Scientist: The site has a striking phenylalanine, on a strand of a putative pre-16S rRNA nuclease from a Planctomycetota bacterium. A 63-residue minibinder is modelled against it.

Target: MSQQAPPSAPPPPPPGKVLAVDPGERRIGFAISDPERKFSFPLTQIERTTPERDAIRVIELVKEERVVLIVVGLPLLGRGEEGASADRARALGTWLAQVTGLPIVYCDESYSTRLAEKKLWAAGLSHAQRKARRDAVAAQGILETWIESGCPEGRPDSAGP

Starting binder: MLTKEEVIKEIEKLGEEFKKFYNSKKIKFLQKMEVRRAKNSDNPQEVFEDFLFNLLLFGIFKQ

Backbone model:
Amino acid sequence: MSQQAPPSAPPPPPPGKVLAVDPGERRIGFAISDPERKFSFPLTQIERTTPERDAIRVIELVKEERVVLIVVGLPLLGRGEEGASADRARALGTWLAQVTGLPIVYCDESYSTRLAEKKLWAAGLSHAQRKARRDAVAAQGILETWIESGCPEGRPDSAGP
Amino acid sequence: MLTKEEVIKEIEKLGEEFKKFYNSKKIKFLQKMEVRRAKNSDNPQEVFEDFLFNLLLFGIFKQ
């Protein structure tokens, strides 16, 4: 039996890189994981323009980084209820699914913005420097929360198949 | 103002230095990602500043 002497099964491929999105009215923050979903990094933020131009930028980002899953931050009310901000985040998630064809999951972001500000203050950045990075660092906080929660994917993507 | 080639060289150099003291897998991934971004960017200086920022965050939180 010299033809196949390897271990009983090959190791599974890594689950793939995840993009976290911090939805904002003027800007969208992005963070990226490694393929094994152990680390998170702030990636970039974009100013919102038209849906058509925003879609081009998002599609290019997803392809360049080889993203396989998008996590959208879901702002909840103080009692865990969804309000108007959560409705807007879900609308963004639906749009991202349509534009990218990728599965979308949601993650509670109740503390991600506050944590981002704390990190930026601790780094000693000026007000202008903090504003330039705040949304990407907030997205990193969403991604860290999602990873620490065990990478919950829930149901399949919203678009099926 | 660093050129694209100078940015790539500095990211590689600093990444190797930080691997000696911090989580080498995390820094290896960050270095690889930022070199790719610098090669593809019209603003490599901004990519370098992002790389330095990521190193600063890592050093503060020791991850």

How do they meet?

Colleague: The binder's second helix covers that residue, the target's Phe41, while its third reaches a helical patch around the target's Leu120. All structures and outcomes here are computer predictions, based on how a model rates the interface. Mutations are always in the binder, and the partners they touch are in the target. The best design so far is the baseline.

Scientist: The first round is N23V, L30Y and R37H. The original residues rest on Phe39, Phe41 and Leu43, respectively.

Colleague: Computed binding goes down sharply, and the model cannot place the binder reliably. Tyrosine may crowd Phe41, but the three effects are inseparable.

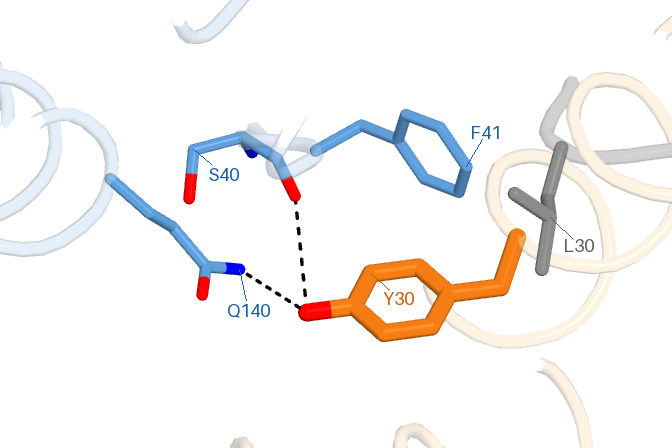
L30Y near the target's Ser40, Phe41 and Gln140, with the old side chain gray, the new one orange and target residues blue. Dashes in these pictures mark polar contacts in a single prediction; the description keeps to bonds found in a majority of the models.

Scientist: What about K26E, F29R and N54S? Lys26 lies against Phe39 and Phe41, Phe29 spans Lys17, Ser33, Asp34, Pro35 and Phe41, and Asn54 meets Pro42.

Colleague: That is far inferior by the score, with no dependable arrangement. Replacing such a well-connected ring with a charged chain is a plausible cause.

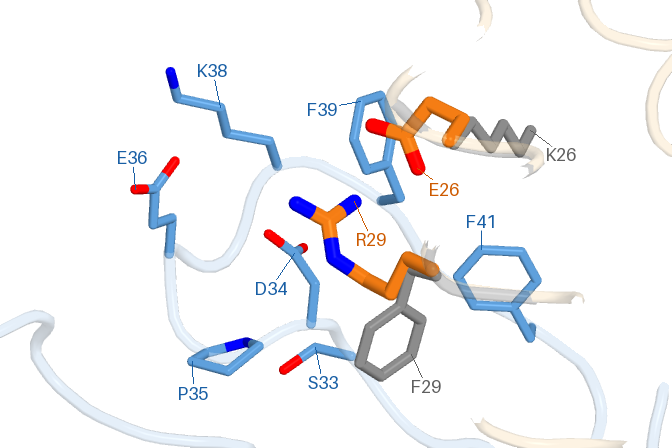
F29R and K26E, overlaid on the earlier design's pose, near the target's Asp34, Pro35, Phe39 and Phe41.

Scientist: Next, R37W and F53Q. Arg37 touches Leu43, and Phe53 nestles among Leu120, Leu125, Arg133 and Val137.

Colleague: The pair is predicted to be strongly deleterious, leaving the docking uncertain. Polar glutamine probably suits that largely greasy pocket poorly.

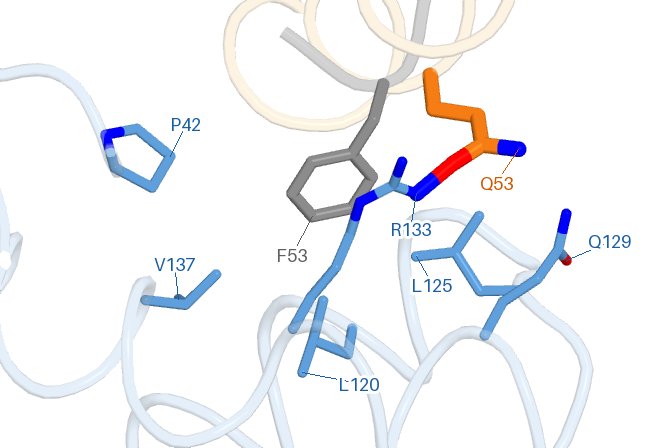
F53Q among the target's Leu120, Leu125, Arg133 and Val137.

Scientist: And E49S, F53I and L57R? Besides Phe53 in its pocket, these replace Glu49, which grazes Arg133, and Leu57, which brushes Pro42, Lys119 and Gln140.

Colleague: Computed binding drops steeply, and no clear pose emerges. Isoleucine may lack the ring's reach, and the new arginine could repel Lys119.

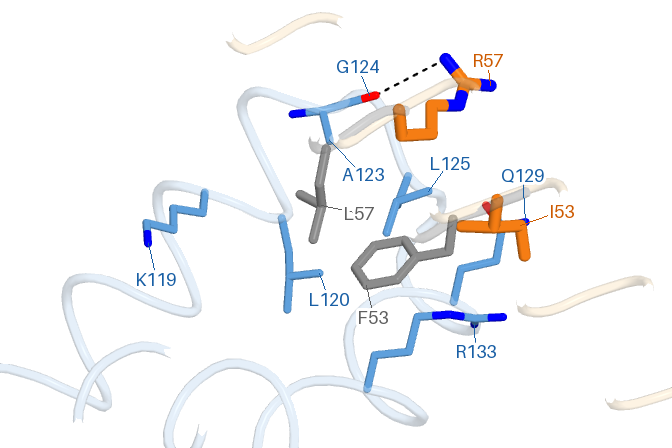
F53I and L57R near the target's Lys119, Leu120, Leu125 and Arg133.

Scientist: Now D50G and G59S. Asp50 forms a salt bridge with Arg133, while Gly59 has no lasting partner.

Colleague: Computed binding goes up, and both mutations enter the baseline. Gly50 only skims Arg133, Ser59 stays clear of the target, and the binder's Phe61 gains Ala122. The salt bridge appears dispensable, perhaps because water competes for exposed charges, but either mutation could supply the gain.

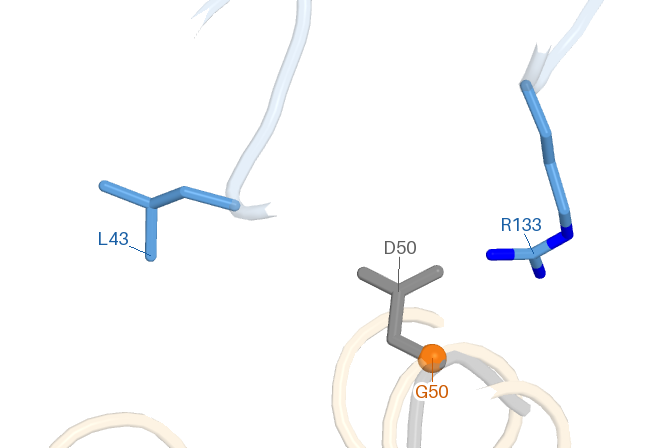
D50G beside the target's Leu43 and Arg133.

Scientist: What of F29K and L57F? Phe29 covers the patch around Pro35, and Leu57 lightly touches Pro42 and Gln140.

Colleague: By the score, it is much inferior. Lys29 forms salt bridges with Asp34 and Glu36 and meets Phe39, but loses Lys17, Ser33, Pro35 and Phe41. Phe57 reaches Lys119 and Val137. The charge pairs seemingly cannot replace the ring's packing.

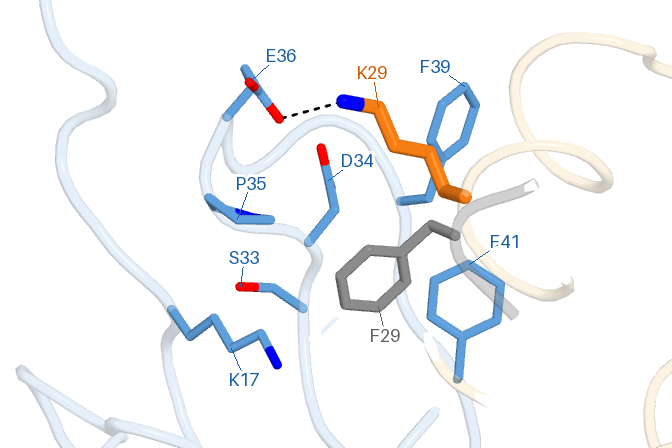
F29K near the target's Asp34, Pro35, Glu36 and Phe41.

Scientist: Then F29Y, G50N and N54W, where Phe29 has that same patch, Gly50 skims Arg133 and Asn54 leans on Pro42.

Colleague: They are predicted to be deleterious. Tyr29 loses Lys17 and Ser33, Asn50 hydrogen-bonds to Arg133, and Trp54 spreads over Pro42, Arg133 and Val137. The binder's Phe53 shifts from Leu120 and Val137 toward Gln129, so tryptophan may be displacing its neighbor.

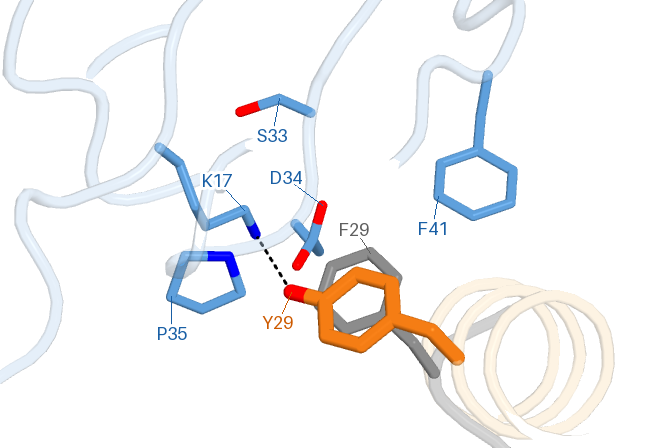
F29Y with the target's Lys17, Ser33, Asp34, Pro35 and Phe41.

Scientist: How about S24P and N54Y? Ser24 makes no regular contact, and Asn54 is against Pro42.

Colleague: Computed binding falls a long way, with no trustworthy placement. Proline might distort the second helix, or tyrosine might be too bulky beside Pro42.

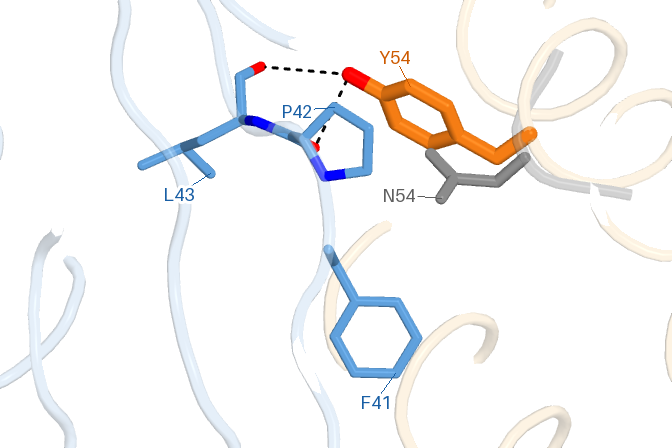
N54Y beside the target's Phe41, Pro42 and Leu43.

Scientist: Consider K25F, F29L and E49G. Lys25 lies on Phe39, Phe29 bridges Pro35 and Phe41, and Glu49 grazes Arg133.

Colleague: The set is predicted to be highly deleterious, and its pose is unresolved. Leucine is hydrophobic too, but may not match a flat ring's coverage.

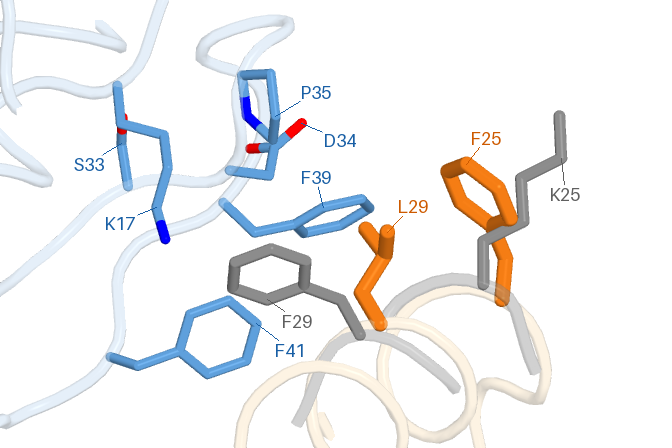
F29L and K25F near the target's Pro35, Phe39 and Phe41.

Scientist: And R37A, E49K and F53W? Arg37 meets Leu43, Glu49 borders Arg133, and Phe53's pocket in this baseline includes Pro42.

Colleague: Far inferior by the score, without a credible complex. Tryptophan could overfill the pocket, while alanine gives up arginine's reach.

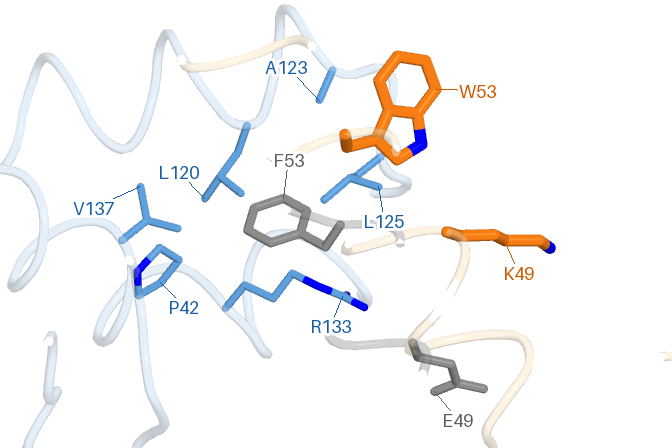
F53W and E49K near the target's Pro42, Leu120, Leu125 and Arg133.

Scientist: Suppose E49K comes with K26R. Glu49 is at the edge of Arg133, and Lys26 lies across Phe39 and Phe41.

Colleague: That is predicted to be neutral, so the baseline stays. Arg26 keeps both rings and hydrogen-bonds to Ser40's backbone, Lys49 hardly touches Arg133, and the binder's Phe29 loses Ser33. This suggests E49K was not the previous round's main problem.

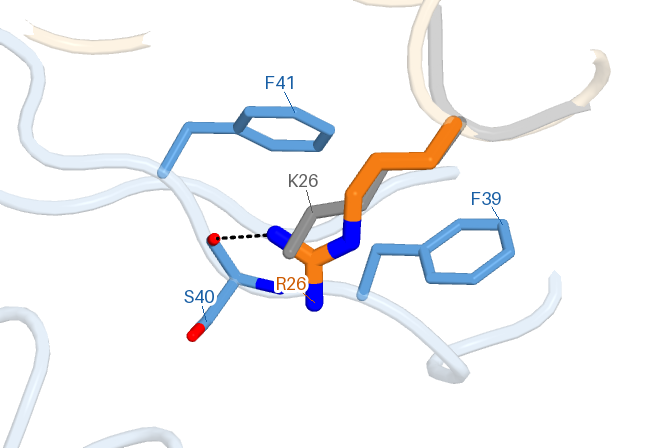
K26R with the target's Phe39, Ser40 and Phe41.

Scientist: Next are L30N and F61M. Leu30 sits on Phe41, and Phe61 on Lys119 and Ala122.

Colleague: Computed binding goes down heavily, and the model finds no convincing fit. Asparagine probably covers Phe41 poorly, though losing the ring at 61 may also matter.

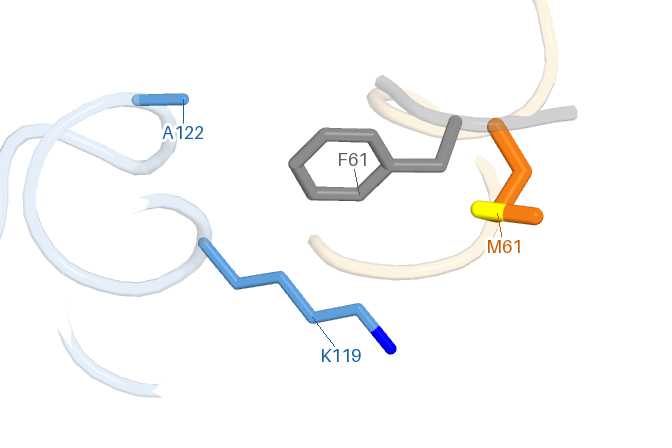
F61M, overlaid on the earlier design's pose, beside the target's Lys119 and Ala122.

Scientist: What about R37L, F53W and Q63N? Arg37 contacts Leu43, Phe53 occupies its pocket, and Gln63 brushes Lys119, Gln140 and Glu144.

Colleague: They are predicted to be severely deleterious, with the binder's position in doubt. Both designs carrying Trp53 also lose Arg37, so crowding remains only one explanation.

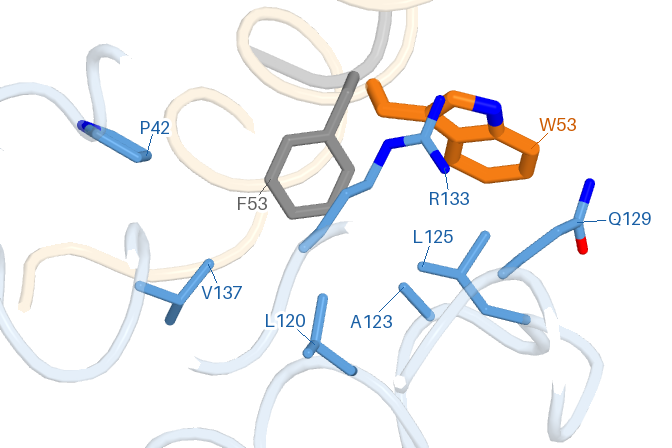
F53W among the target's Pro42, Leu120, Leu125, Arg133 and Val137.

Scientist: Then N23Q, G50M and F53N. Asn23 touches Phe39, Gly50 skims Arg133, and Phe53 sits between Pro42 and the helical patch.

Colleague: Computed binding plunges, again without a reliable pose. Every replacement of Phe53 has accompanied a large loss, suggesting that both its shape and its hydrophobicity count.

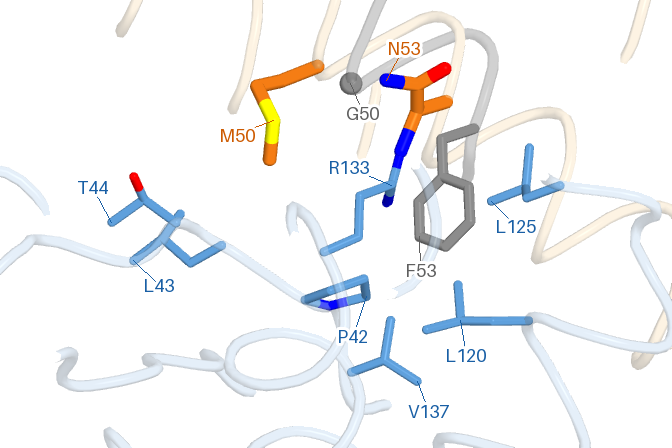
F53N and G50M near the target's Pro42, Leu120, Arg133 and Val137.

Scientist: How do F29E and L56I fare? Phe29 stretches from Lys17 to Phe41, and Leu56 rests on Ala123.

Colleague: They are inferior by the score. Ile56 retains Ala123. Glu29 touches Asp34, Phe39 and Phe41 but loses Lys17, Ser33 and Pro35. Reduced coverage, with one acid beside another, is the likelier cause.

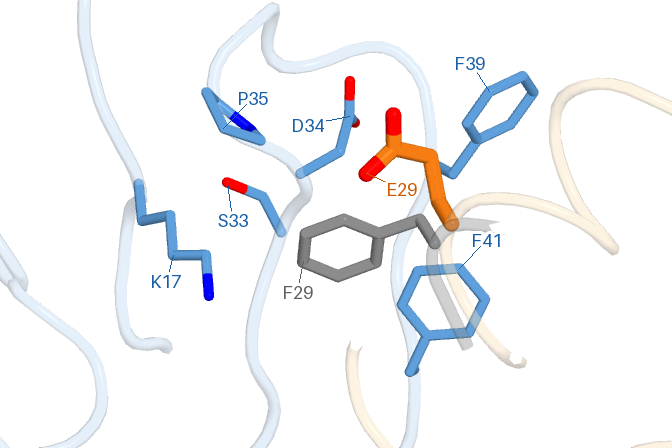
F29E near the target's Asp34, Pro35, Phe39 and Phe41.

Scientist: Now K25A, I60L and K62G. Lys25 contacts Phe39, Ile60 covers Ala122 and Ala123, and Lys62 has no steady partner.

Colleague: The trio is predicted to be beneficial and becomes the baseline. Ala25 keeps Phe39, Leu60 keeps only Ala123, and Gly62 stays free. Elsewhere in the binder, Lys26 hydrogen-bonds to Ser40's backbone and Leu57 settles on Pro42, while Phe29 loses Ser33. Alanine and leucine both favor helices, which might improve the seating.

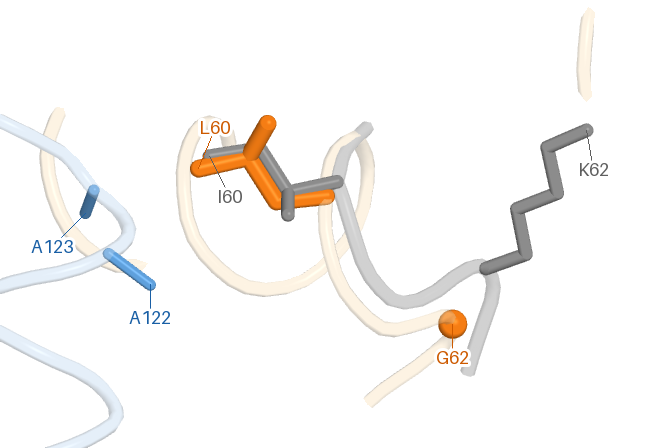
I60L and K62G near the target's Ala122 and Ala123.

Scientist: And M33L with N54M? Met33 reaches Ile32 and Phe41, and Asn54 abuts Pro42.

Colleague: Computed binding goes down markedly. Leu33 trades both partners for Leu43, while Met54 keeps Pro42. The binder's Arg37 swaps a salt bridge with Glu65 for a hydrogen bond to Leu43's backbone, Lys26 loses its hydrogen bond, and Phe53 leaves Pro42. Branched leucine may be unable to reach where slender methionine does.

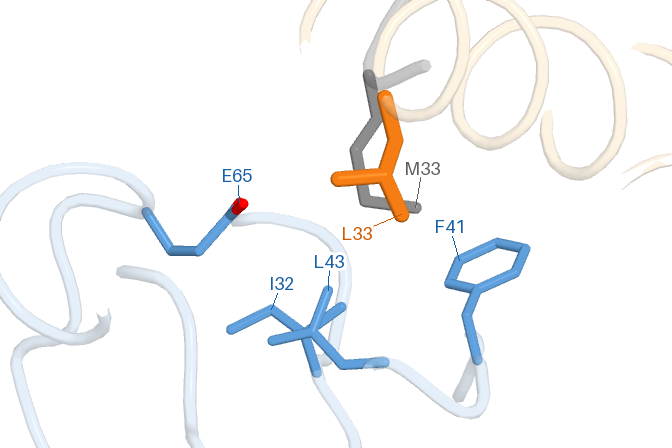
M33L among the target's Ile32, Phe41, Leu43 and Glu65.

Scientist: Take N23D, K26R and E46A. In this baseline Asn23 and Glu46 lack stable contacts, while Lys26 touches Phe39, Phe41 and Ser40's backbone.

Colleague: Computed binding is essentially unchanged, and the baseline stands. Asp23 meets Phe39, Arg26 keeps the rings without the hydrogen bond, and Ala46 stays unengaged. The binder's Gln63 gains a hydrogen bond to Lys119, but Arg37 loses Glu65. These exchanges may cancel.

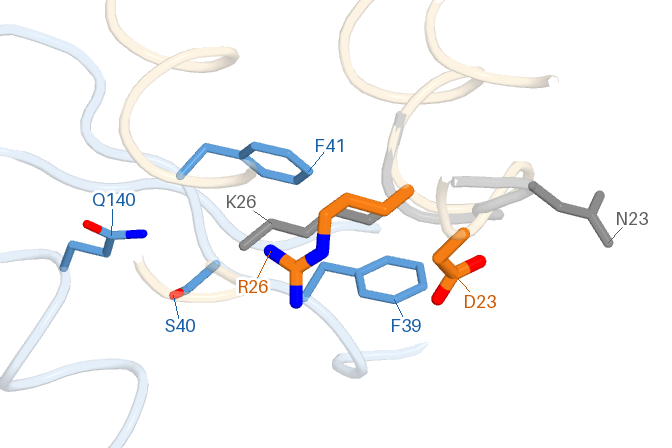
K26R and N23D near the target's Phe39, Ser40 and Phe41.

Scientist: What if N23D and K26R come with F58I? Asn23 and Phe58 have no steady partners, and Lys26 has those same three.

Colleague: That is superior by the score, and all three are kept. Asp23 and Arg26 sit as in the previous round, and the binder's Phe29 regains Ser33. The difference points to F58I or to retaining Glu46. Ile58 makes no lasting target contact, so the contacts leave the gain largely unexplained.

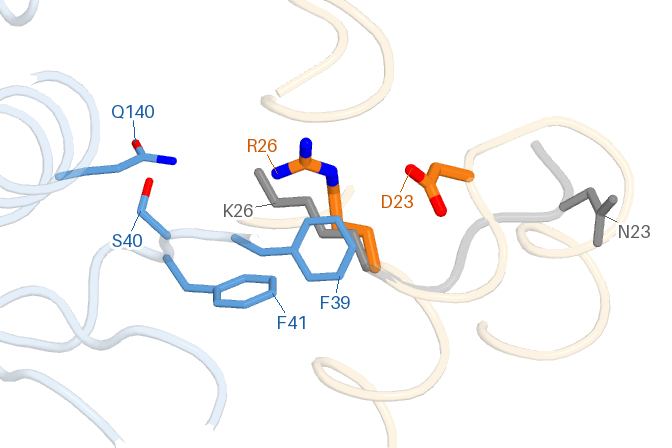
K26R and N23D with the target's Phe39, Ser40, Phe41 and Gln140.

Scientist: Which design is best overall?

Colleague: That one, carrying N23D, K25A, K26R, D50G, F58I, G59S, I60L and K62G. It is far superior to the start by the score, with a confidently predicted interface.

Final binder: MLTKEEVIKEIEKLGEEFKKFYDSARIKFLQKMEVRRAKNSDNPQEVFEGFLFNLLLISLFGQ

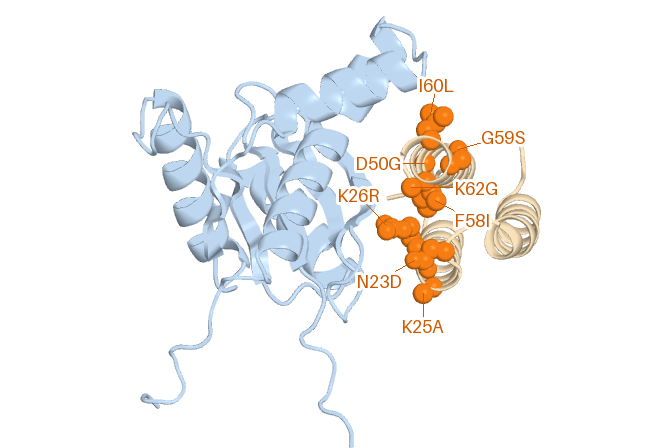
The whole final complex, with the target pale blue, the binder pale orange and side chains that differ from the start as orange spheres.

Scientist: So what does this target want from a binder?

Colleague: The predictions favor two phenylalanine anchors: the binder's Phe29 across the target's Pro35 and Phe41, and its Phe53 among Pro42, Leu120, Leu125, Arg133 and Val137. Around the target's Phe41, they favor leucine at binder position 30, methionine at 33 and a long lysine or arginine at 26. The binder's Arg36 and Arg37 pair with Glu65, compact Asn54 sits on Pro42 alongside Leu57, and Leu60 and Phe61 cover the stretch from Lys119 to Ala123.

They disfavor replacing either anchor, even with another hydrophobic residue, adding bulk at 54, or trading nonpolar packing for salt bridges. Because the mutations come in groups, these preferences are inferences. The predicted gains come from changing the margins, such as positions 25, 50 and 58 through 60, while leaving the anchors intact.